# Mutational analysis of a minibinder against a *Streptomyces* acyl carrier protein

The target is an acyl carrier protein from *Streptomyces*, a small helical protein that carries growing acyl chains during biosynthesis; the sequence shown may be one domain of it.

Target sequence: MISQEFTLDTLRDILRQSAGEPEHLPPDSEIAECTFEDIGYDSLARLEACGRIEREYGVSIDAELLRGTATPAELLAAVNGQLVQRVAS

The binder is a 77-residue minibinder, and its starting sequence is the first baseline.

Starting design: SNEYLDEFVEAFLKGDDEKIKKILEKLGFSDESIKNAMKKLEKLKRKFPPDDLEKGGRLFYLLAVDDYFRKMEKENQ

Folding the sequences together gives this model.
């Protein structure tokens, strides 16, 4: 299996499939720096996305990356950091 | 820290809804918030593979409790 970069577009698709679109979705250029709670993704949506990402990418996501105050950018960096480490080994 | 976490996860895995509700009451959740949490936990059980339920329950507790208290802080400022 060849690991791919985990992108913002992929994360958005996973969250949309889990919870649908939030009412006040920030512009695409800004969403990575918005907190999950400001975007409008609740704990269940974040949990479902986390489980799917862990299974599909073979990574482990710390709970602090899923808090309402966390951002998509932080989650992307953590997941991609693990994917890079796995390929380099 | 999260003194009810292990008890919550055990109740979730056993399907002990009454114990889950009591824990949420002790944490200060309103009746409406408890009702919403129970609906989400039921969806979690349906959507997650059985092998993932312990982790899912633990994460739900941590995230939902944090989300709830942050909401309460905003309302009380």
């Amino acid at each position: 299996m060849i690991s791919q970069e985990f992108t913002l577009d992929t994360l958005r698709d996973i969250l949309r499939q889990s919870a649908g679109e939030p009412e006040h979705l920030p512009p695409d250029s800004e969403i990575a720096e918005c907190t999950f709670e400001d975007i409008g993704y609740d704990s269940l949506a974040r949990l479902e996305a986390c489980g799917r990402i862990e299974r599909e990418y073979g990574v482990s996501i710390d709970a602090e990356l899923l808090r309402g105050t966390a951002t998509p950018a932080e989650l992307l960096a953590a997941v991609n950091g693990q994917l890079v480490q796995r390929v380099a080994s | 820290s999260n003194e009810y976490l292990d008890e919550f996860v055990e109740a979730f895995l056993k399907g002990d809804d009454e114990k889950i509700k009591k824990i949420l009451e002790k944490l200060g959740f309103s009746d409406e918030s408890i009702k919403n949490a129970m609906k989400k936990l039921e969806k979690l059980k349906r959507k997650f593979p059985p092998d993932d339920l312990e982790k899912g329950g633990r994460l739900f507790y941590l995230l939902a409790v944090d989300d709830y208290f942050r909401k309460m802080e905003k309302e009380n400022q």

The site on the target combines a greasy patch (L44, L47, A63, L66) with surrounding charges, acidic at E37, D42, E48 and E54 and basic at R46, R55 and R67. The binder covers it with helix 3, helix 4 and the loop between them. Every structure here is modelled, and every outcome reflects a predicted interface, not a measured affinity.

## 1. Mutant L62I

The L62I mutant is likely to bind the target about as well as the baseline. Binder residue 62 lies in helix 4, where both leucine and isoleucine only graze target A63. The two side chains are equally greasy and similar in size, which probably explains the small effect. The baseline keeps L62.

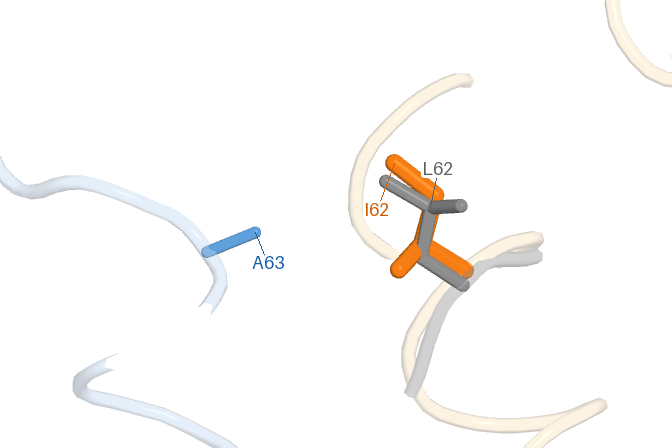
Close-up of L62I beside target A63, with the old side chain in gray, the new one in orange and the target's residue in blue. Dashes in these pictures mark polar contacts in a single prediction; the discussion ignores those that don't recur across predictions.

## 2. Mutant K47Y + F60M + D67H

Under K47Y + F60M + D67H, the predicted affinity moves sharply downward. In the baseline, K47 (helix 3) pairs with target E48, F60 (helix 4) rests against target L47, and D67 (helix 4) pairs with target R46. The model offers no trustworthy placement for the mutant. Losing two charged partners at once may contribute, but the three mutations cannot be separated. The baseline is unchanged.

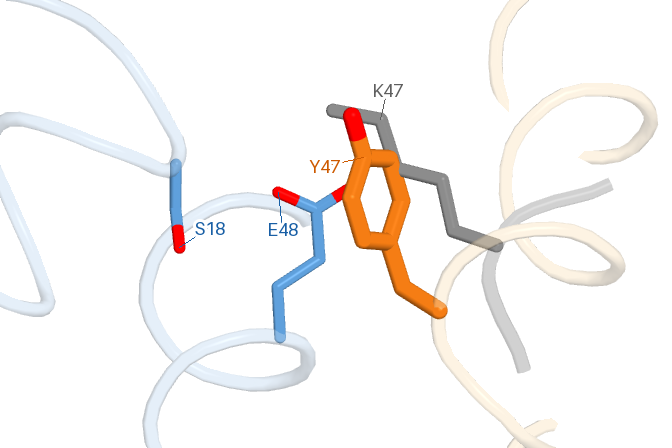
Close-up of K47Y, laid onto the earlier design's pose, with target S18 and E48.

## 3. Mutant L59I + D67L

Given L59I + D67L, the model expects greatly diminished binding. Both residues sit in helix 4: L59 covers target L47 and A63, while D67 forms a salt bridge with target R46. The new complex cannot be placed reliably. Leucine at 67 has no charge to offer R46, a plausible cause, though the pair leaves the share of L59I open. Neither mutation is kept.

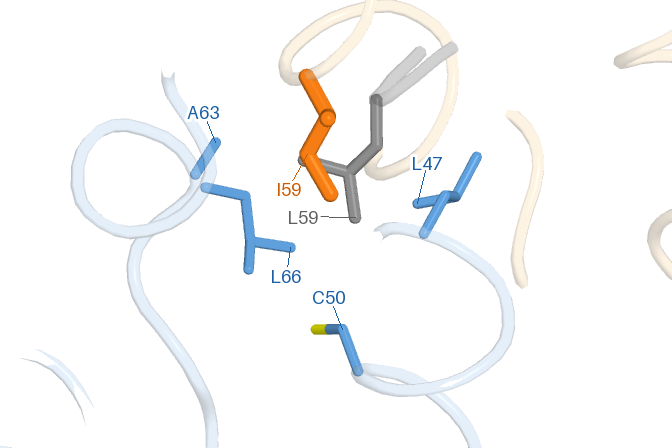
Close-up of L59I with target L47, C50, A63 and L66.

## 4. Mutant D67W

D67W is flagged for a possible loss of affinity, and a large one. This mutant tests helix 4 position 67 alone, replacing the acid that pairs with target R46 by a bulky, neutral ring. The predicted pose is no longer dependable. The likely reason is that tryptophan cannot replace the negative charge facing R46. D67 stays in the baseline.

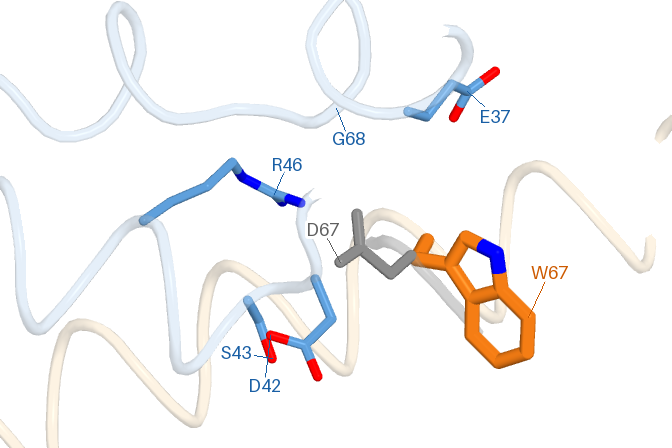
Close-up of D67W, laid onto the earlier design's pose, with target E37, D42, S43, R46 and G68.

## 5. Mutant R70V

Binding is evaluated computationally for R70V, which is predicted to hurt it badly. In the baseline, R70 in helix 4 bridges to target E37 and also lies against target T69. With valine, the model loses confidence in how the binder docks. Valine is short and uncharged, so it presumably cannot replace the pairing with E37. R70 is retained.

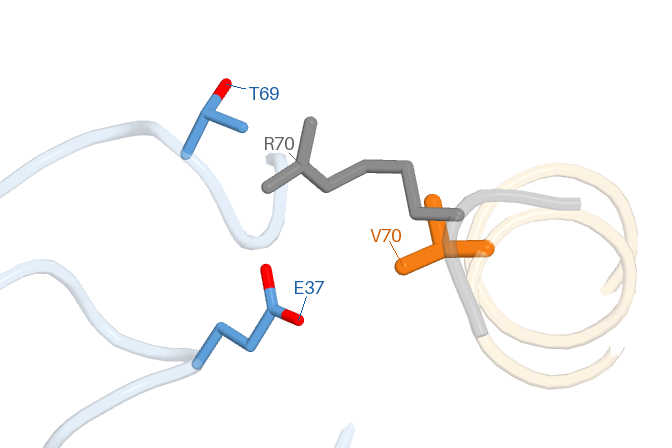
Close-up of R70V with target E37 and T69.

## 6. Mutant F60H + D66T

In the F60H + D66T mutant, predicted binding to the target is severely diminished. Both positions are in helix 4. F60 covers target L47, and D66 forms a salt bridge with target R67. No reliable arrangement emerges for the mutant. Histidine is more polar than phenylalanine and threonine carries no charge, so either change could plausibly do harm; the result does not say which. Both are dropped.

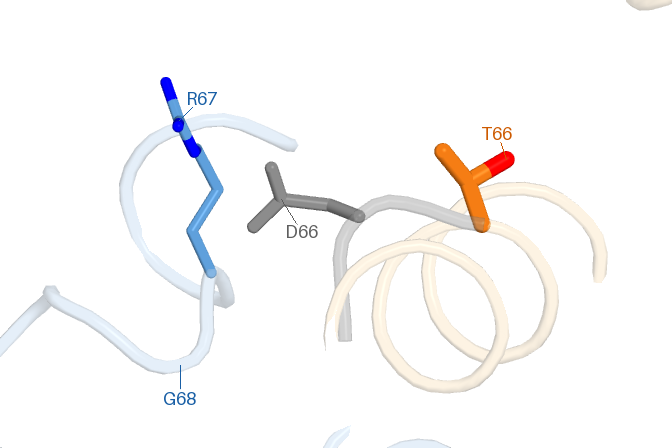
Close-up of D66T, laid onto the earlier design's pose, with target R67 and G68.

## 7. Mutant K40H + F48L

The K40H + F48L mutant is likely to bind the target far less avidly than the baseline. K40, in helix 3, pairs with target D42 and touches target L44. F48, in the loop, lies over target L47 and E48. The model cannot settle on a pose. Leucine is greasy but smaller than phenylalanine and may fill the contact less well, although K40H confounds the reading. The baseline still has K40 and F48.

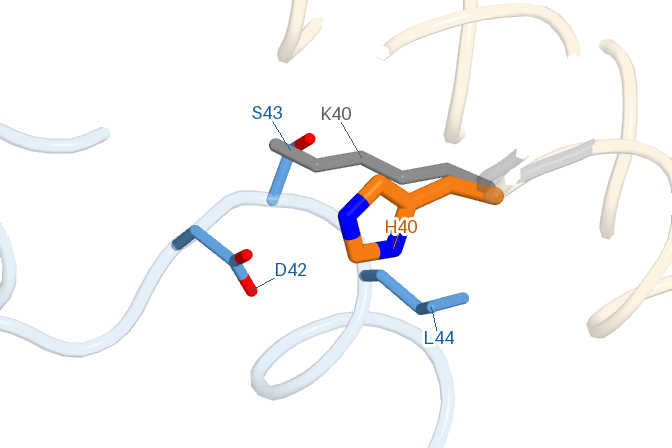
Close-up of K40H, laid onto the earlier design's pose, with target D42, S43 and L44.

## 8. Mutant K40D

Under K40D, the predicted affinity moves upward. The mutation reverses the charge at helix 3 position 40. The salt bridge from K40 to target D42 disappears, while D40 still rests against target L44. By charge alone, an acid near D42 should be unfavorable, so the contacts do not explain the gain. D40 enters the baseline.

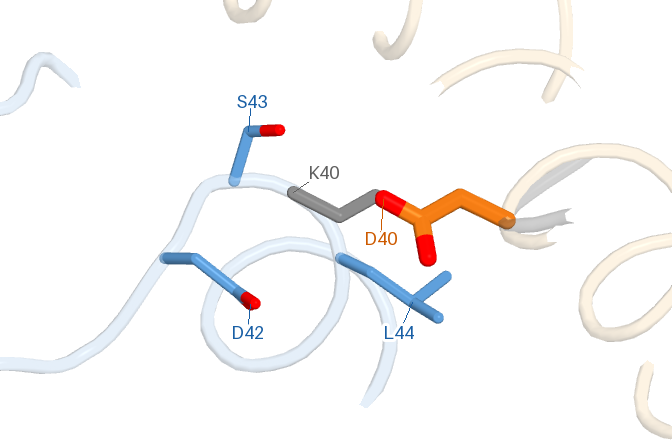
Close-up of K40D with target D42, S43 and L44.

## 9. Mutant D52E

Given D52E, the model expects diminished binding. D52, near the start of helix 4, pairs with target R55; E52 keeps the negative charge on a longer side chain but finds no lasting partner. Elsewhere, binder F60 gains target L44 and binder L63 gains target R67, while binder D40 and K43 lose target L44 and binder L44 loses target L47. The weaker helix 3 contacts may account for the result. D52 remains.

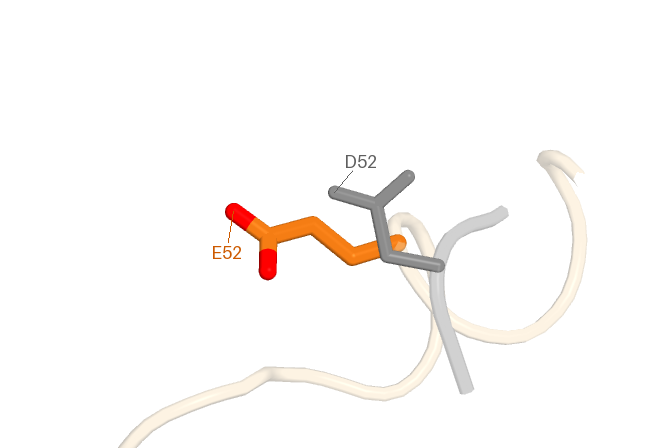
Close-up of D52E, with the old binder laid onto the new pose and no target residue close enough to be drawn.

## 10. Mutant K43T + L62I + K74R

K43T + L62I + K74R is flagged for a possible affinity gain. In helix 3, T43 still touches target L44, as K43 does. In helix 4, I62 lightly meets target A63, and R74 preserves the salt bridge of K74 to target E37. Binder L63 also gains target R67, while K47 no longer packs against target E48. Retaining the positive charge at 74 probably helps preserve the interface, but the gain belongs to the set. All three mutations join the baseline.

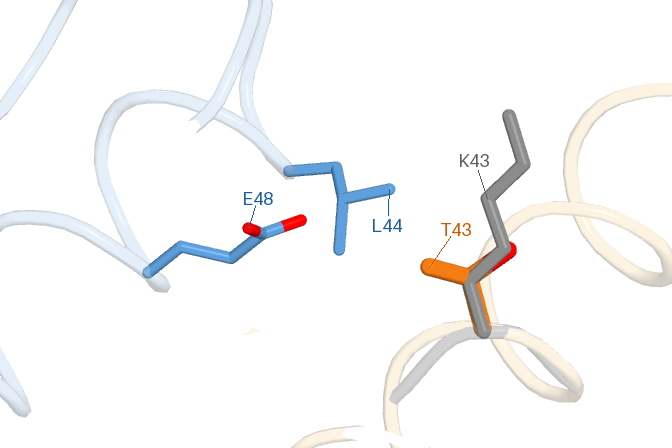
Close-up of K43T with target L44 and E48.

## 11. Mutant F48N

Binding is evaluated computationally for F48N, which is predicted to hurt it severely. F48 is the loop residue lying over target L47 and E48. N48 makes no lasting contact, and the whole pose shifts: binder F60 reaches target L44, but binder D40 and T43 leave it. A small polar side chain is probably a poor substitute for a greasy ring beside L47. F48 stays.

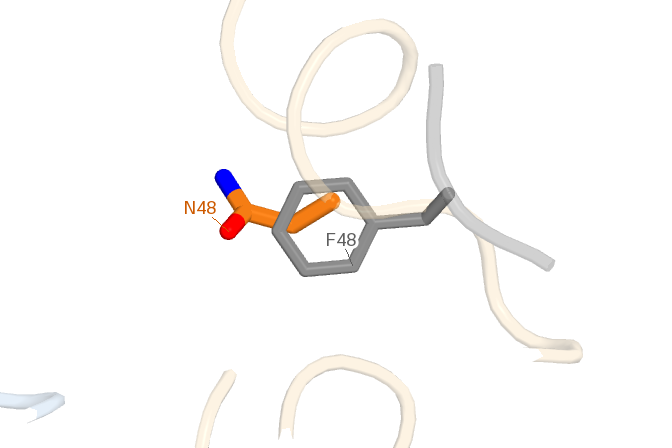
Close-up of F48N, with the old binder laid onto the new pose and no target residue close enough to be drawn.

## 12. Mutant L63S + R74Y

In the L63S + R74Y mutant, predicted binding is strongly diminished. Both residues belong to helix 4: L63 covers target L66 and R67, and R74 pairs with target E37. The docked arrangement becomes unreliable. Serine offers little greasy surface and tyrosine lacks arginine's positive charge; either may matter, and the pair does not isolate them. Neither is adopted.

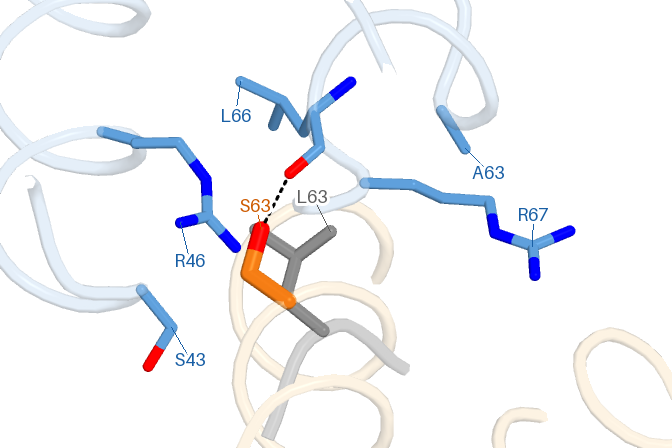
Close-up of L63S with target S43, R46, A63, L66 and R67.

## 13. Mutant L59F + L63F + D67L

The L59F + L63F + D67L mutant is likely to bind the target far less avidly than the baseline. On helix 4, L59 touches target L47 and A63, L63 touches target L66 and R67, and D67 pairs with target R46 despite lying near the like-charged target E37. The model gives no convincing pose. Removing the acid opposite R46 is one plausible cause; the two larger rings may be others. The baseline does not change.

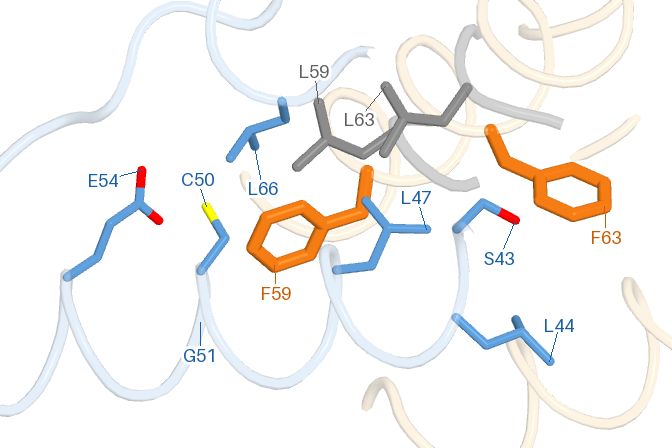
Close-up of L63F and L59F with target S43, L44, L47, C50, G51, E54 and L66.

## 14. Mutant L63P

Under L63P, the predicted affinity moves steeply downward. This mutant changes helix 4 position 63 alone, where leucine covers target L66 and R67. The binder can no longer be placed with confidence. Proline fits poorly within a helix, so the mutation may disturb the helix itself as well as the contact. L63 is kept.

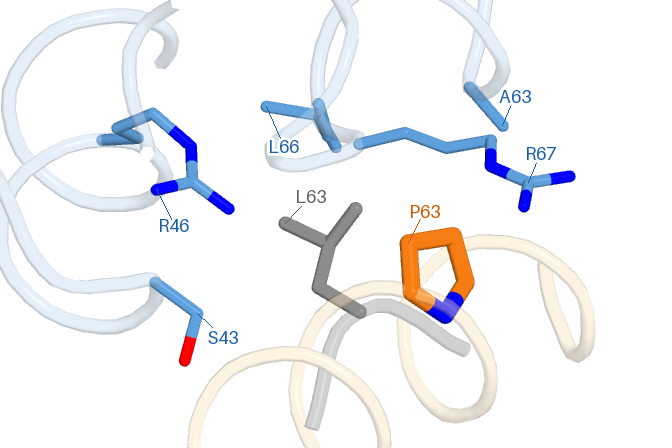
Close-up of L63P with target S43, R46, A63, L66 and R67.

## 15. Mutant P49E + F60H + A64V

Given P49E + F60H + A64V, the model expects much poorer binding. P49, in the loop, lies at the edge of target R55; F60, in helix 4, covers target L47; A64, also in helix 4, just reaches target S43. None of the new contacts can be read with confidence. The more polar histidine is a plausible liability beside L47, but the three effects remain entangled. All three mutations are discarded.

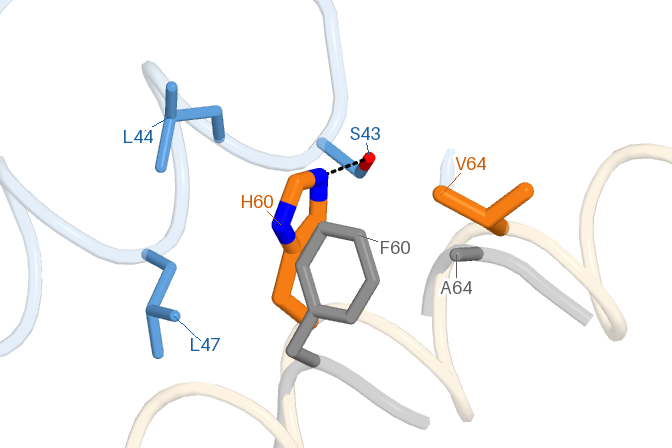
Close-up of F60H and A64V with target S43, L44 and L47.

## 16. Mutant L59M + L63Y

L59M + L63Y is flagged for a possible, and large, loss of affinity. These helix 4 leucines cover target L47 and A63 (L59) and target L66 and R67 (L63). The mutant yields no dependable pose. Tyrosine is larger and more polar than leucine and may suit the space around L66 poorly, though L59M could also contribute. Both leucines remain.

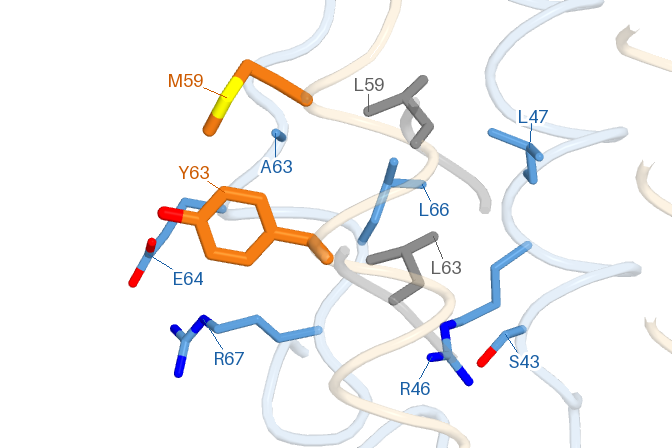
Close-up of L63Y and L59M with target S43, R46, L47, A63, E64, L66 and R67.

## 17. Mutant T43F + L44R

Binding is evaluated computationally for T43F + L44R, which is predicted to hurt it drastically. In helix 3, binder T43 touches target L44, and binder L44 touches target L47. The model finds no stable answer for the mutant. Arginine probably sets an unwelcome charge against the greasy L47, but the contribution of T43F is unresolved. The baseline retains T43 and L44.

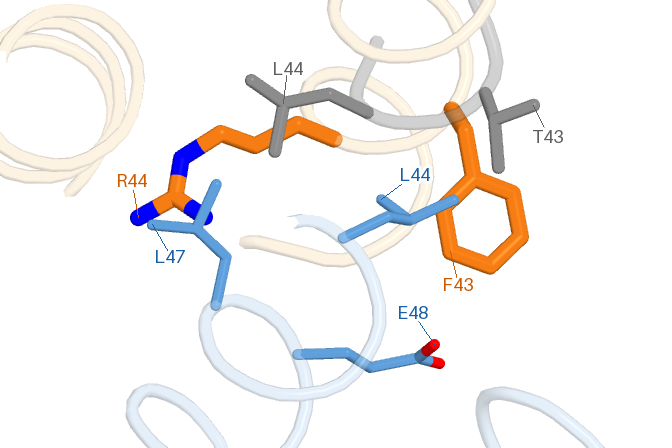
Close-up of L44R and T43F with target L44, L47 and E48.

## 18. Mutant L44I + G56A

In the L44I + G56A mutant, predicted binding to the target is enhanced. Binder I44, in helix 3, keeps target L47 and adds target L44. A56, in helix 4, still only skims L47, as G56 does, and binder L59 gains target L66. The added greasy contact is a reasonable explanation, though the pair shares the credit. Both mutations enter the baseline.

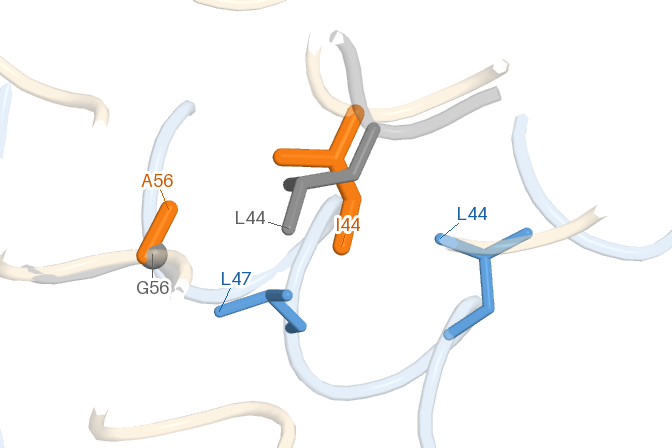
Close-up of L44I and G56A with target L44 and L47.

## 19. Mutant D52E + L59I

The D52E + L59I mutant is likely to bind the target more avidly than the baseline. Both positions are in helix 4. E52 now packs against target R55 and forms a salt bridge with it, where D52 has no steady contact. I59 keeps target L47 and A63 but gives up L66. Binder A56 gains target L47, and L63 gains target S43. The new opposite-charge pairing may drive the gain, but the mutations are not separated. Both are carried forward.

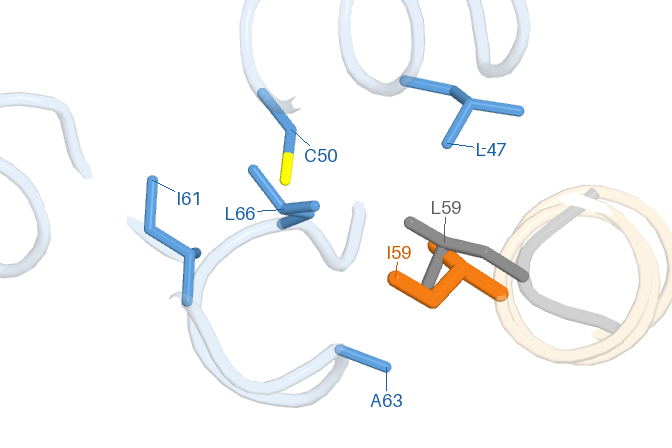
Close-up of L59I with target L47, C50, I61, A63 and L66.

## The final design

The baseline after mutant 19 is the best design overall, predicted to be far better than the start. It carries K40D, K43T, L44I, D52E, G56A, L59I, L62I and K74R, and its modelled interface is confident.

Final design: SNEYLDEFVEAFLKGDDEKIKKILEKLGFSDESIKNAMKDLETIKRKFPPDELEKAGRIFYILAVDDYFRKMERENQ

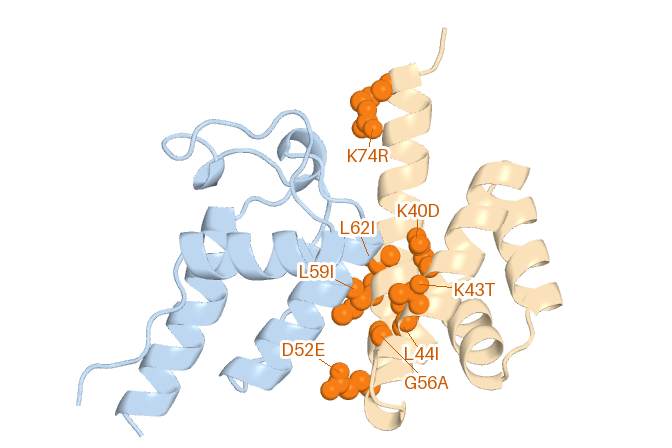
The whole final complex, with the target in pale blue, the binder in pale orange and the side chains that differ from the start as orange spheres.

## What this target wants from a binder

The predictions favor a greasy center framed by matched charges. In the center, binder I44, F48, I59, F60 and L63 cover the target around L44, L47, A63 and L66. Position 48 favors a large aromatic: asparagine alone fails, and leucine fails alongside K40H. Position 63 favors leucine; proline alone is strongly unfavorable, while serine, phenylalanine and tyrosine fail only in combinations. F60 is best kept, although its replacements are never isolated. Isoleucine at 59 appears in both a losing and a winning combination, so its value depends on its companions.

Around the center, D67 facing target R46 and R70 facing target E37 are the clearest charge requirements, since each has a damaging single mutation. D66 facing target R67, and a positive residue at 74 facing E37, are also favored, with less certainty. At 52, glutamate is unfavorable alone in an earlier background but part of a gain later, when it reaches target R55.

The predictions advise against neutral residues at 67 and 70, small polar ones at 48, and proline within helix 4. They also caution against judging by charge alone: D40 is favored despite its acidic neighbor D42, and the contacts do not say why.